The target is the 5'-nucleotidase C-terminal domain-containing protein from a Flavobacteriales bacterium.

Target sequence: MIKNVIFLLFFIFFTSCKDNSQNYKKQYLNSLIEVNTHEDSLINVFIEPYKTSIESEMNEIISFTKSDLIKNKPVGNLGNFVTNLCLSYAEADICIMNNGGLRSSINKGNITVGMIYELMPFENELVIVELSKIDFFEMLHHIIIEKGGEPISGVKVVATNNEIIDYKPKFNFEKKQKIKILTSDYLADKKEFFKNKEQIKIGIKLRDAIINYCRNNDTIFTKVDDRIKIINDEK

Starting binder sequence: MSEKKKKAIKILQKALQRLDSQLDLIEKELQELADEDDNDDDDDDDDDQELEQMYNKLFRLKFLIIAAIEKILSS

Modelled complex:
């Protein structure tokens, strides 16, 4: 069953007189919308009978959160919520996501289907990618050192601003253990440490995993913890 | 299934294919923008707001089209 959404919004500009690439992209996307205006009217005739049913499904209450679920760095409870539930869904060692893919917060109270569509409007699918030791440490360096923290579950990491100090649990690299990373197909296609690696498809969209988890868990109370701990060498 | 239903599904499927292409482009742009600059001066940008509004509008249309196709096929 297909569901639709109400939306949210933000933009960033570069400096004015020289960088027209952002404006060119904006004009290109606007022209795509304008070209389809007549077809939208015709298509609207076909879709009108179903709008009420879809709106009712979006308003379905599927869970309750005791706290606001928000993004934050180095750790946020929204990222913890999403990555924790994903690990409960598949057999992997670690789950990572990107904060940029989490498009809204969830306020304390009832959680509706529509709120999950606002949180994750993208059609990203869950995949597992197996990493060697080298690629695993490149992943941690990227998440913690380069990005200052991204959603992660399955490992606790201690770092300075410049280097990874420790992580737990330890993996058995002497026996050439591969680390199973659960993530989105978006990240698996984009990140260098995933490049040219097989993606093992779980067969579910990230959004549907969140919805299913909410339906099976009447109450959510995910907290910020110290899974990423940044220490300062200075006093 | 009637010829009118077959024509309606074909029109809707063509529209769905075009919407999927547009949504994929916009998604990549939205996620790249958030990834590139995740610390300061980011709350005030009207271009991200417009792009996200466009995504959500097109995504809503996609889901309505899929629901219509499913209903026609099951009728």

Structures and outcomes alike are computed, not measured: each verdict on binding comes from how favorable the interface looks in a predicted structure.

### Trial 1: E32D

The first mutant carries one replacement, E32D, in helix 1 of the binder. Here E32D raises predicted binding, and the mutant becomes the new template.

In the starting design, E32 forms a salt bridge with the target's K190. D32 keeps that salt bridge and adds two hydrogen bonds to the target's Y186, one from its side chain and one from its backbone. Because aspartate is also an acid, the charge pairing with lysine survives the shorter side chain, which probably helps. The pose shifts as well: binder D35 gains a hydrogen bond to target N98, while binder E27 loses one to N124.

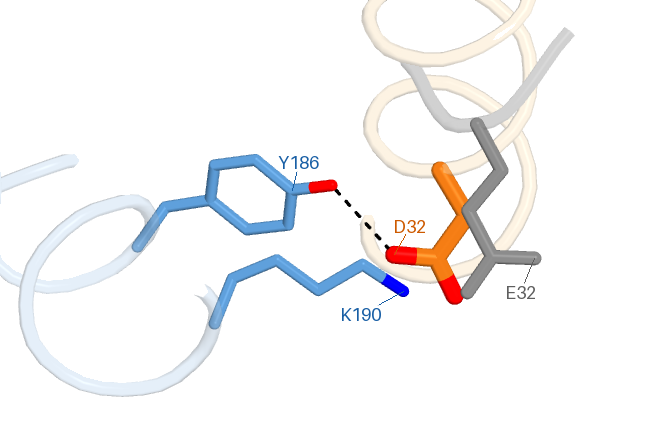
E32D on the binder, with the old side chain in gray, the new one in orange, and target residues Y186 and K190 in blue. Only one of the repeated predictions is pictured each time, with dashes for its possible hydrogen bonds; the text goes by what most predictions agree on, which may be fewer bonds.

### Trial 2: D40F and F59L

Two replacements come together: D40F in the loop between the helices, and F59L in helix 2. D40F with F59L against the template, in predicted binding: advantage to the mutant, which is carried forward.

D40 makes no steady contact with the target, whereas F40 packs against K71, N72, K73 and N99. A large aromatic ring offers far more surface than a small acid, a likely source of the new packing. At position 59, phenylalanine packs on target Y117, E123 and R207; leucine keeps the first two and exchanges R207 for P121. Nearby, binder K62 gains a salt bridge with E123, but binder R18 loses its own with E39. The two replacements were not separated, so neither earns the credit alone.

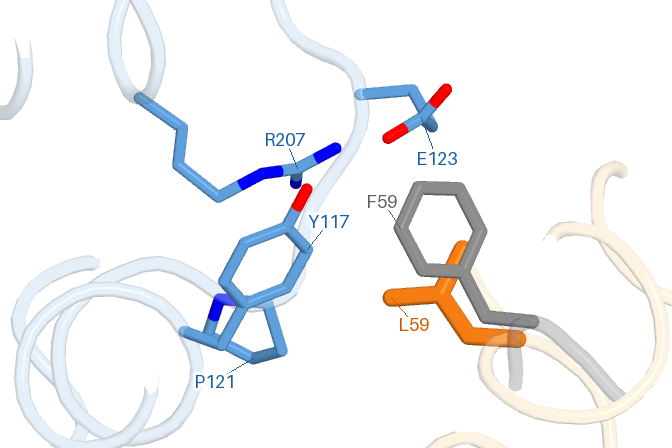
F59L on the binder, beside target residues Y117, P121, E123 and R207.

### Trial 3: L25M and A68T

This mutant combines L25M in helix 1 with A68T near the end of helix 2. The pair is likely a wash by prediction, and the template stays.

L25 packs on the target's Y28, a contact M25 does not keep. A68 rests on F46 and Y50; T68 holds Y50 but trades F46 for I47. As the pose shifts, binder I11 and F63 gain packing while L64 and A67 each lose contact with Y50. These gains and losses may roughly cancel.

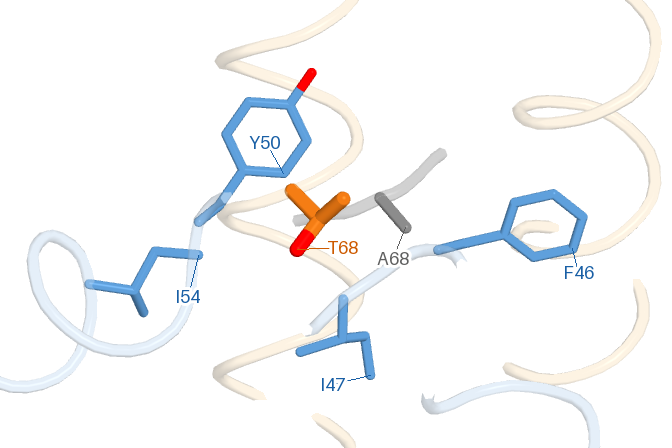
A68T on the binder, with target residues F46, I47, Y50 and I54.

### Trial 4: I26A, E29R, Y55W and F63Y

Four replacements are made at once: I26A and E29R in helix 1, Y55W and F63Y in helix 2. If they are engineered into this binder, the target is predicted to find it a looser partner, so the template is kept.

Position 26 has no steady contact before or after. R29 comes only marginally near the target's K25. Y63 retains the packing of F63 on Y117 and adds hydrogen bonds to E123 and R207, yet the mutant still falls behind. The clearest loss is at position 55: tyrosine packs on P121 and F122 and its side chain hydrogen-bonds to the backbone of P121, while tryptophan only packs. Tryptophan has no hydroxyl group, which may explain the missing bond, though four simultaneous changes leave the blame unassigned.

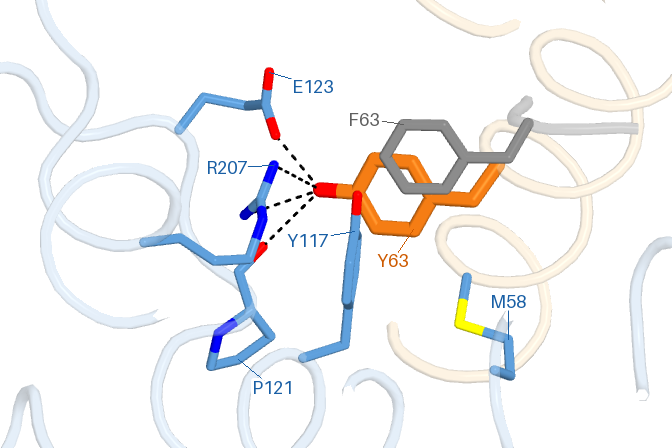
F63Y on the binder, near target residues M58, Y117, P121, E123 and R207.

### Trial 5: D47A, L51V, L58M and K62R

All four replacements lie in helix 2. This mutant's affinity for the target is estimated to be lower than that of the template, which remains in place.

D47 hydrogen-bonds to target Q22 through its side chain and to K25 through its backbone; A47 has no steady contact. L51 packs on K25, V51 on L29. L58 packs on L32, but M58 makes only a faint contact with N36. K62 forms a salt bridge with E123 while sitting near the like-charged K205; R62 has neither contact. Alanine has no polar side chain to replace aspartate's, a plausible part of the loss, but the pose also shifts and the four effects cannot be separated.

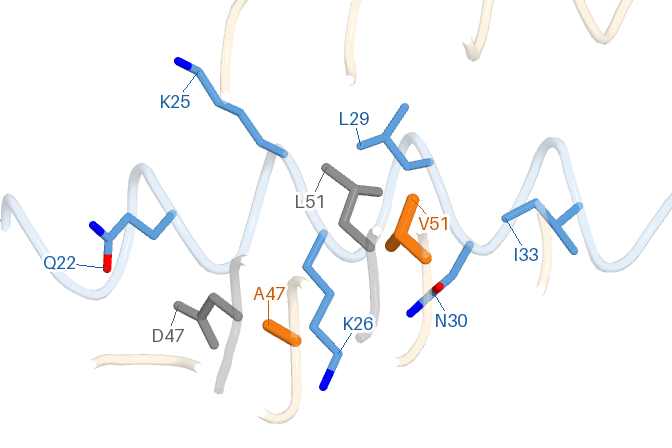
D47A and L51V on the binder, with target residues Q22, K25, K26, L29, N30 and I33.

### Trial 6: E27Q and N56H

E27Q sits in helix 1 and N56H in helix 2. The predicted effect of the pair on binding is positive, and the mutant becomes the template.

Q27 preserves what E27 does: it packs on the target's F122, and its side chain hydrogen-bonds to the backbone of E123. N56 makes only slight contact with P121, whereas H56 packs on both E118 and P121. Histidine's larger ring probably accounts for the extra packing. Elsewhere, binder D35 loses its hydrogen bond to N98 and M54 its packing on L29. How much each replacement contributes is unresolved.

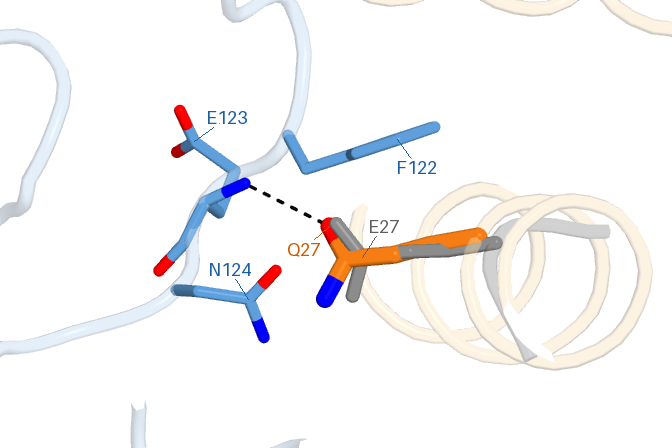
E27Q on the binder, facing target residues F122, E123 and N124.

### Trial 7: R60H and I65V

Both replacements are in helix 2. Here R60H with I65V keeps predicted binding steady, and the template does not change.

R60 forms a salt bridge with the target's E55; H60 loses it and has only a weak contact with I54. I65 packs on I43, while the smaller V65 lies lightly against I43 and I47. Binder D35 regains its hydrogen bond to N98, but D38 loses packing on K147. On contacts alone a decline might be expected, and they do not fully explain the tie.

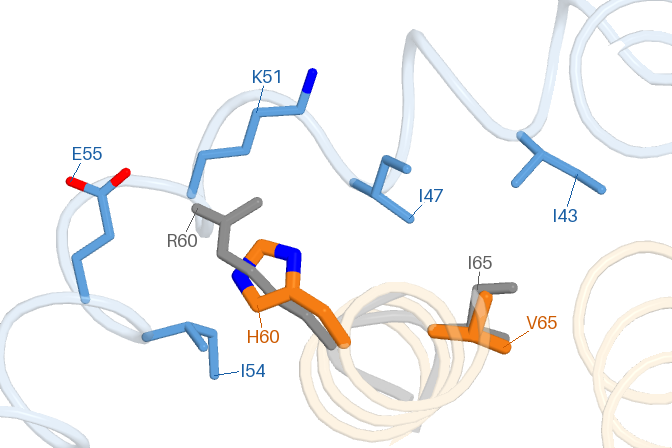
R60H and I65V on the binder, with target residues I43, I47, K51, I54 and E55.

### Trial 8: D35E and L51N

D35E lies near the end of helix 1, L51N in helix 2. D35E with L51N against the template, in predicted binding: a tie. The template stays.

D35 makes a backbone hydrogen bond to target K147 and a salt bridge with K191. E35 keeps both, adds a salt bridge with K147, hydrogen-bonds to N98, and packs on N98 and Y186; it also lies near E150, which has the same charge. Meanwhile L51 gives up its packing on L29, with no steady contact from N51. Glutamate's longer side chain may reach more partners, but any benefit does not show in the combined result.

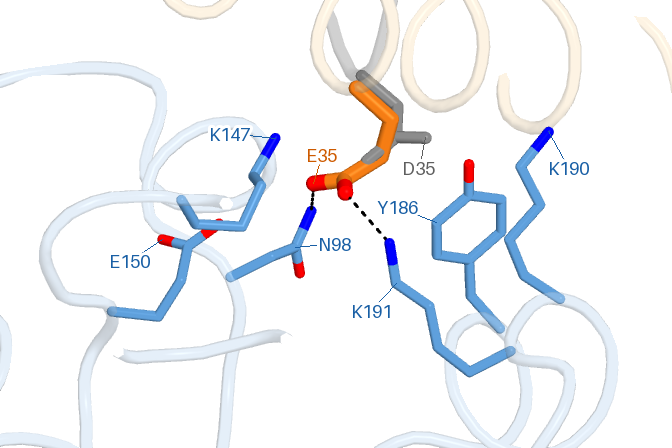
D35E on the binder, among target residues N98, K147, E150, Y186, K190 and K191.

### Trial 9: L51A

This mutant tests position 51 in helix 2 alone. L51A is likely a wash by prediction, so the template is retained.

L51 packs on the target's L29; A51 makes no steady contact. Elsewhere, binder D35 gains a hydrogen bond to N98 and E50 a salt bridge with K26. Since this is the only replacement, the tie suggests that leucine's packing here contributes little, or that the new polar contacts make up for it.

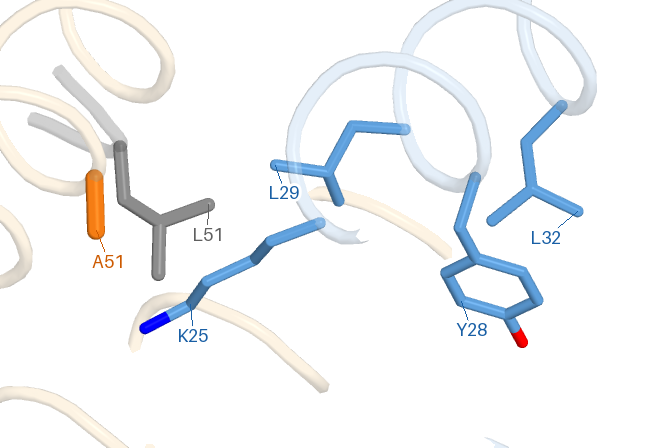
L51A on the binder, near target residues K25, Y28, L29 and L32.

### Trial 10: Q27K and L64W

Q27K is in helix 1, L64W in helix 2. If the pair is engineered into this binder, the target is predicted to find it a much looser partner. The template stands.

K27 still packs on the target's F122 but loses the side-chain hydrogen bond to the backbone of E123. L64 packs on I47, Y50, K51 and I54; W64 keeps all of these except Y50. Tryptophan's bulk may suit this site poorly. Binder D32 also loses its backbone hydrogen bond to Y186. Even so, the listed contacts do not account for so large a drop, nor show which replacement matters more.

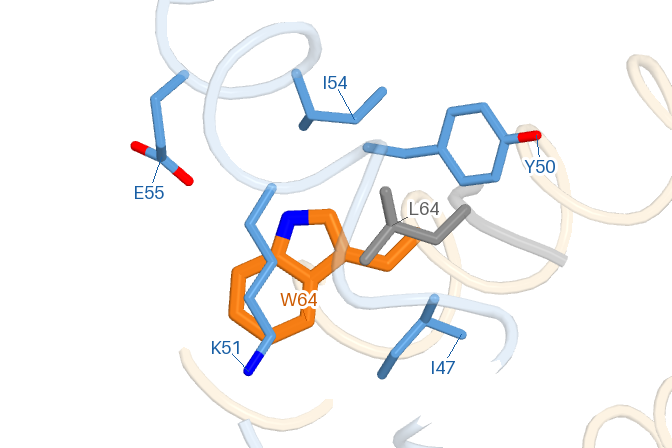
L64W on the binder, with target residues I47, Y50, K51, I54 and E55.

### Trial 11: A67E

A67E is a single replacement in helix 2. The mutant's affinity for the target is estimated to be close to that of the template, which is kept.

Both A67 and E67 pack on the target's Y50. The glutamate also lies near E57, a like charge that may offset any gain from its larger side chain. At a distance, binder Q22 acquires a hydrogen bond to the backbone of L32.

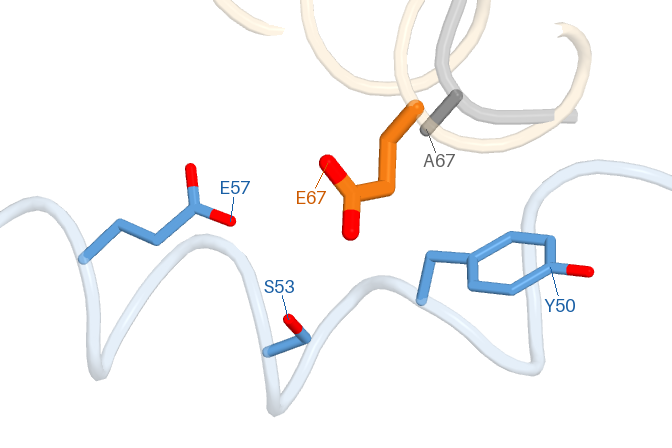
A67E on the binder, beside target residues Y50, S53 and E57.

### Trial 12: L12V and E50I

L12V is in helix 1 and E50I in helix 2. The predicted effect of the pair on binding is negative, and the template remains.

L12 packs on the target's I43 and F46, whereas V12 makes no steady contact. Position 50 has none in either version. The pose shifts, and binder A15 also loses its packing on I43. Valine's smaller side chain may fill this greasy site less well, but E50I was not tested separately.

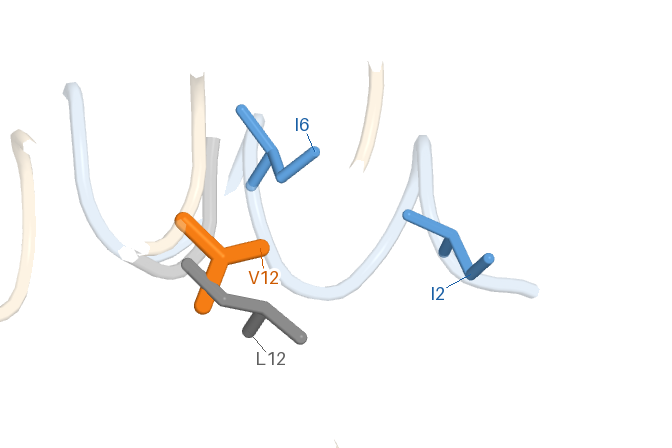
L12V, with the old binder laid onto the new pose, near target residues I2 and I6.

### Trial 13: L12F, D32R, A34V and A67L

The first three replacements are in helix 1, the last in helix 2. Here the four together lower predicted binding, so the template is unchanged.

F12 packs on the target's F46 and I47, where L12 packs on I43 and F46. V34 keeps the packing of A34 on G100 and adds R103. L67 leaves Y50 for S53, I54 and E57. The sharpest change is at position 32: D32 has a salt bridge with K190 and two hydrogen bonds to Y186, while R32 has only a faint contact with Y186. A positive side chain cannot pair with lysine, so this is a likely contributor, though not an isolated one.

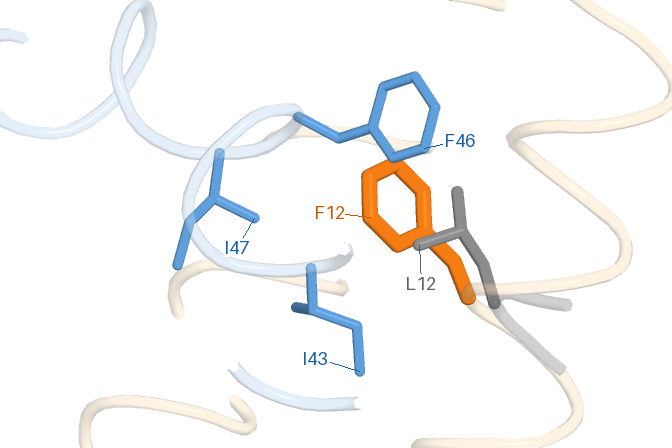
L12F on the binder, against target residues I43, F46 and I47.

### Trial 14: D44M, K62R, F63M and A67E

D44M lies in the loop; the other three replacements are in helix 2. The four against the template, in predicted binding: advantage to the mutant, which becomes the new template.

D44 has no steady contact, and M44 only a slight one with target R103. R62 loses the salt bridge of K62 with E123 and still sits near K205. F63 packs on Y117; M63 keeps that contact and adds I54 and M58. E67 packs on Y50 as A67 does. Methionine's flexible, greasy side chain may favor the broader packing at 63. A67E alone was a tie, but the other three were not isolated here.

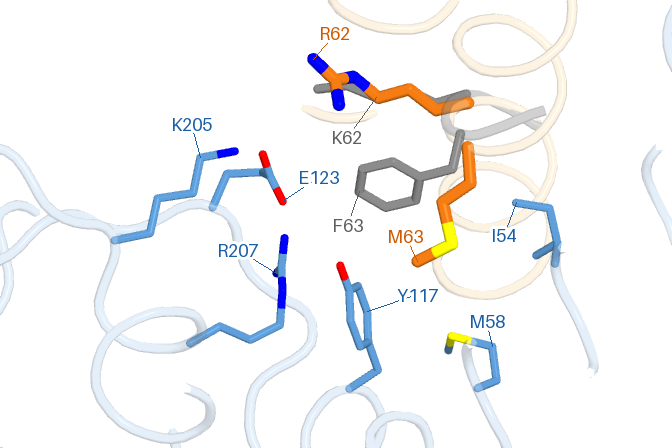
F63M and K62R on the binder, with target residues I54, M58, Y117, E123, K205 and R207.

### Trial 15: K14R and D38Y

K14R is in helix 1, D38Y in the loop. Together they are likely a setback by prediction, and the template is kept.

K14 forms a salt bridge with the target's E39; R14 makes no steady contact, although its charge is the same. D38 forms salt bridges with K73 and K147, despite the nearby like charge of E150. Y38 instead hydrogen-bonds to K71 and packs on G100. Giving up a negative charge among lysines probably costs binding. Binder D41 also loses its salt bridge with K71, and F40 its packing on R103.

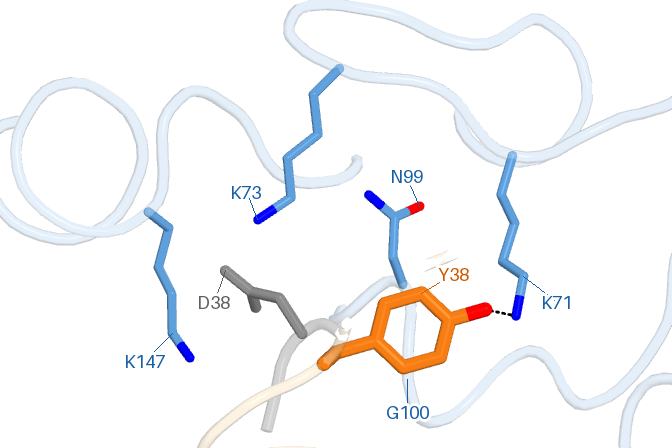
D38Y on the binder, near target residues K71, K73, N99, G100 and K147.

### Trial 16: Q31M

Q31M is a single replacement in helix 1. If it is engineered into this binder, the target is predicted to find it an unchanged partner, and the template stays.

Q31 packs on the target's F122 and Y186, hydrogen-bonds to N124 through its side chain, and to Y186 through its backbone. M31 keeps the packing and the backbone bond, adds G101, and loses N124. Extra nonpolar contact may compensate for the lost polar one.

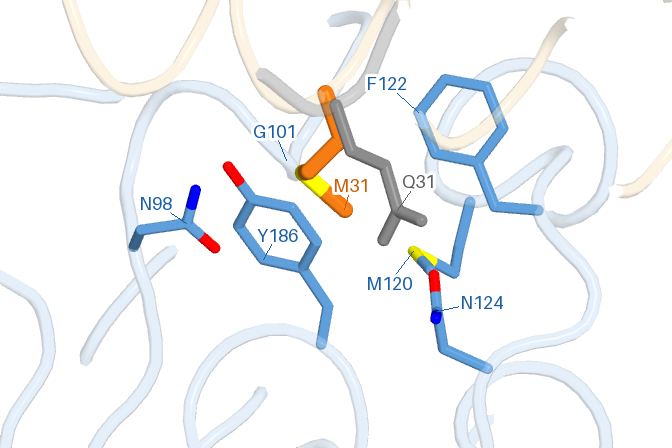
Q31M on the binder, with target residues N98, G101, M120, F122, N124 and Y186.

### The best design

The overall best is the mutant with D44M, K62R, F63M and A67E, built on E32D, D40F, F59L, E27Q and N56H. It is predicted to bind far better than the starting design.

Final binder sequence: MSEKKKKAIKILQKALQRLDSQLDLIQKELQDLADEDDNFDDDMDDDDQELEQMYHKLLRLRMLIIEAIEKILSS

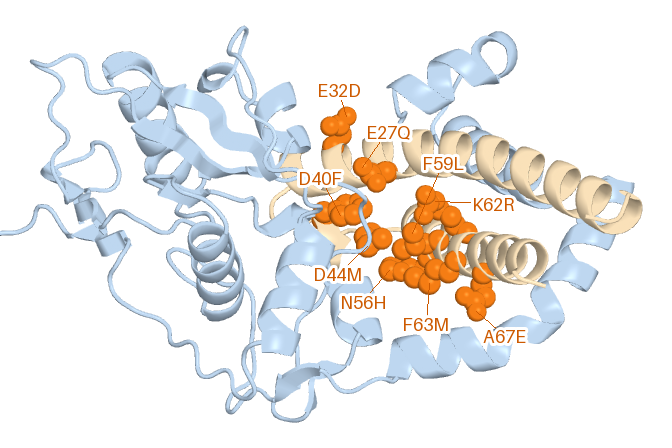
The whole final complex, with the target in pale blue, the binder in pale orange, and side chains that differ from the start as orange spheres.

### What this target wants from a binder

The predictions favor a greasy core flanked by acids. Binder positions 8, 11, 12, 15 and 65 meet the target's I43 and F46 and call for nonpolar side chains. Leucine is the best-supported choice at 12, since valine and phenylalanine both appear in losing mutants, though never alone. Leucine at 64 covers I47, Y50, K51 and I54; tryptophan there belongs to the steepest predicted loss, shared with Q27K. Methionine at 63 packs more widely than phenylalanine, within a winning group.

Around the target's lysines and R103, acids are favored at binder positions 32, 35, 38, 41 and 52. Aspartate at 32 improves on glutamate in a clean comparison, and arginine there is best avoided. Replacing D38 with tyrosine also coincides with a loss. Near P121 and F122, the favored features are glutamine at 27, tyrosine at 55 and histidine at 56, which combine packing with, at 27 and 55, a hydrogen bond to the target's backbone.

Some positions are forgiving. Alanine at 51, methionine at 31 and glutamate at 67 each leave predicted binding level when tested alone. Arginine at 62 appears in both a losing and a winning group, so it settles nothing by itself. The general caution is to avoid trading a charge that pairs with the target, or a well-packed leucine, for a side chain that merely offers more bulk.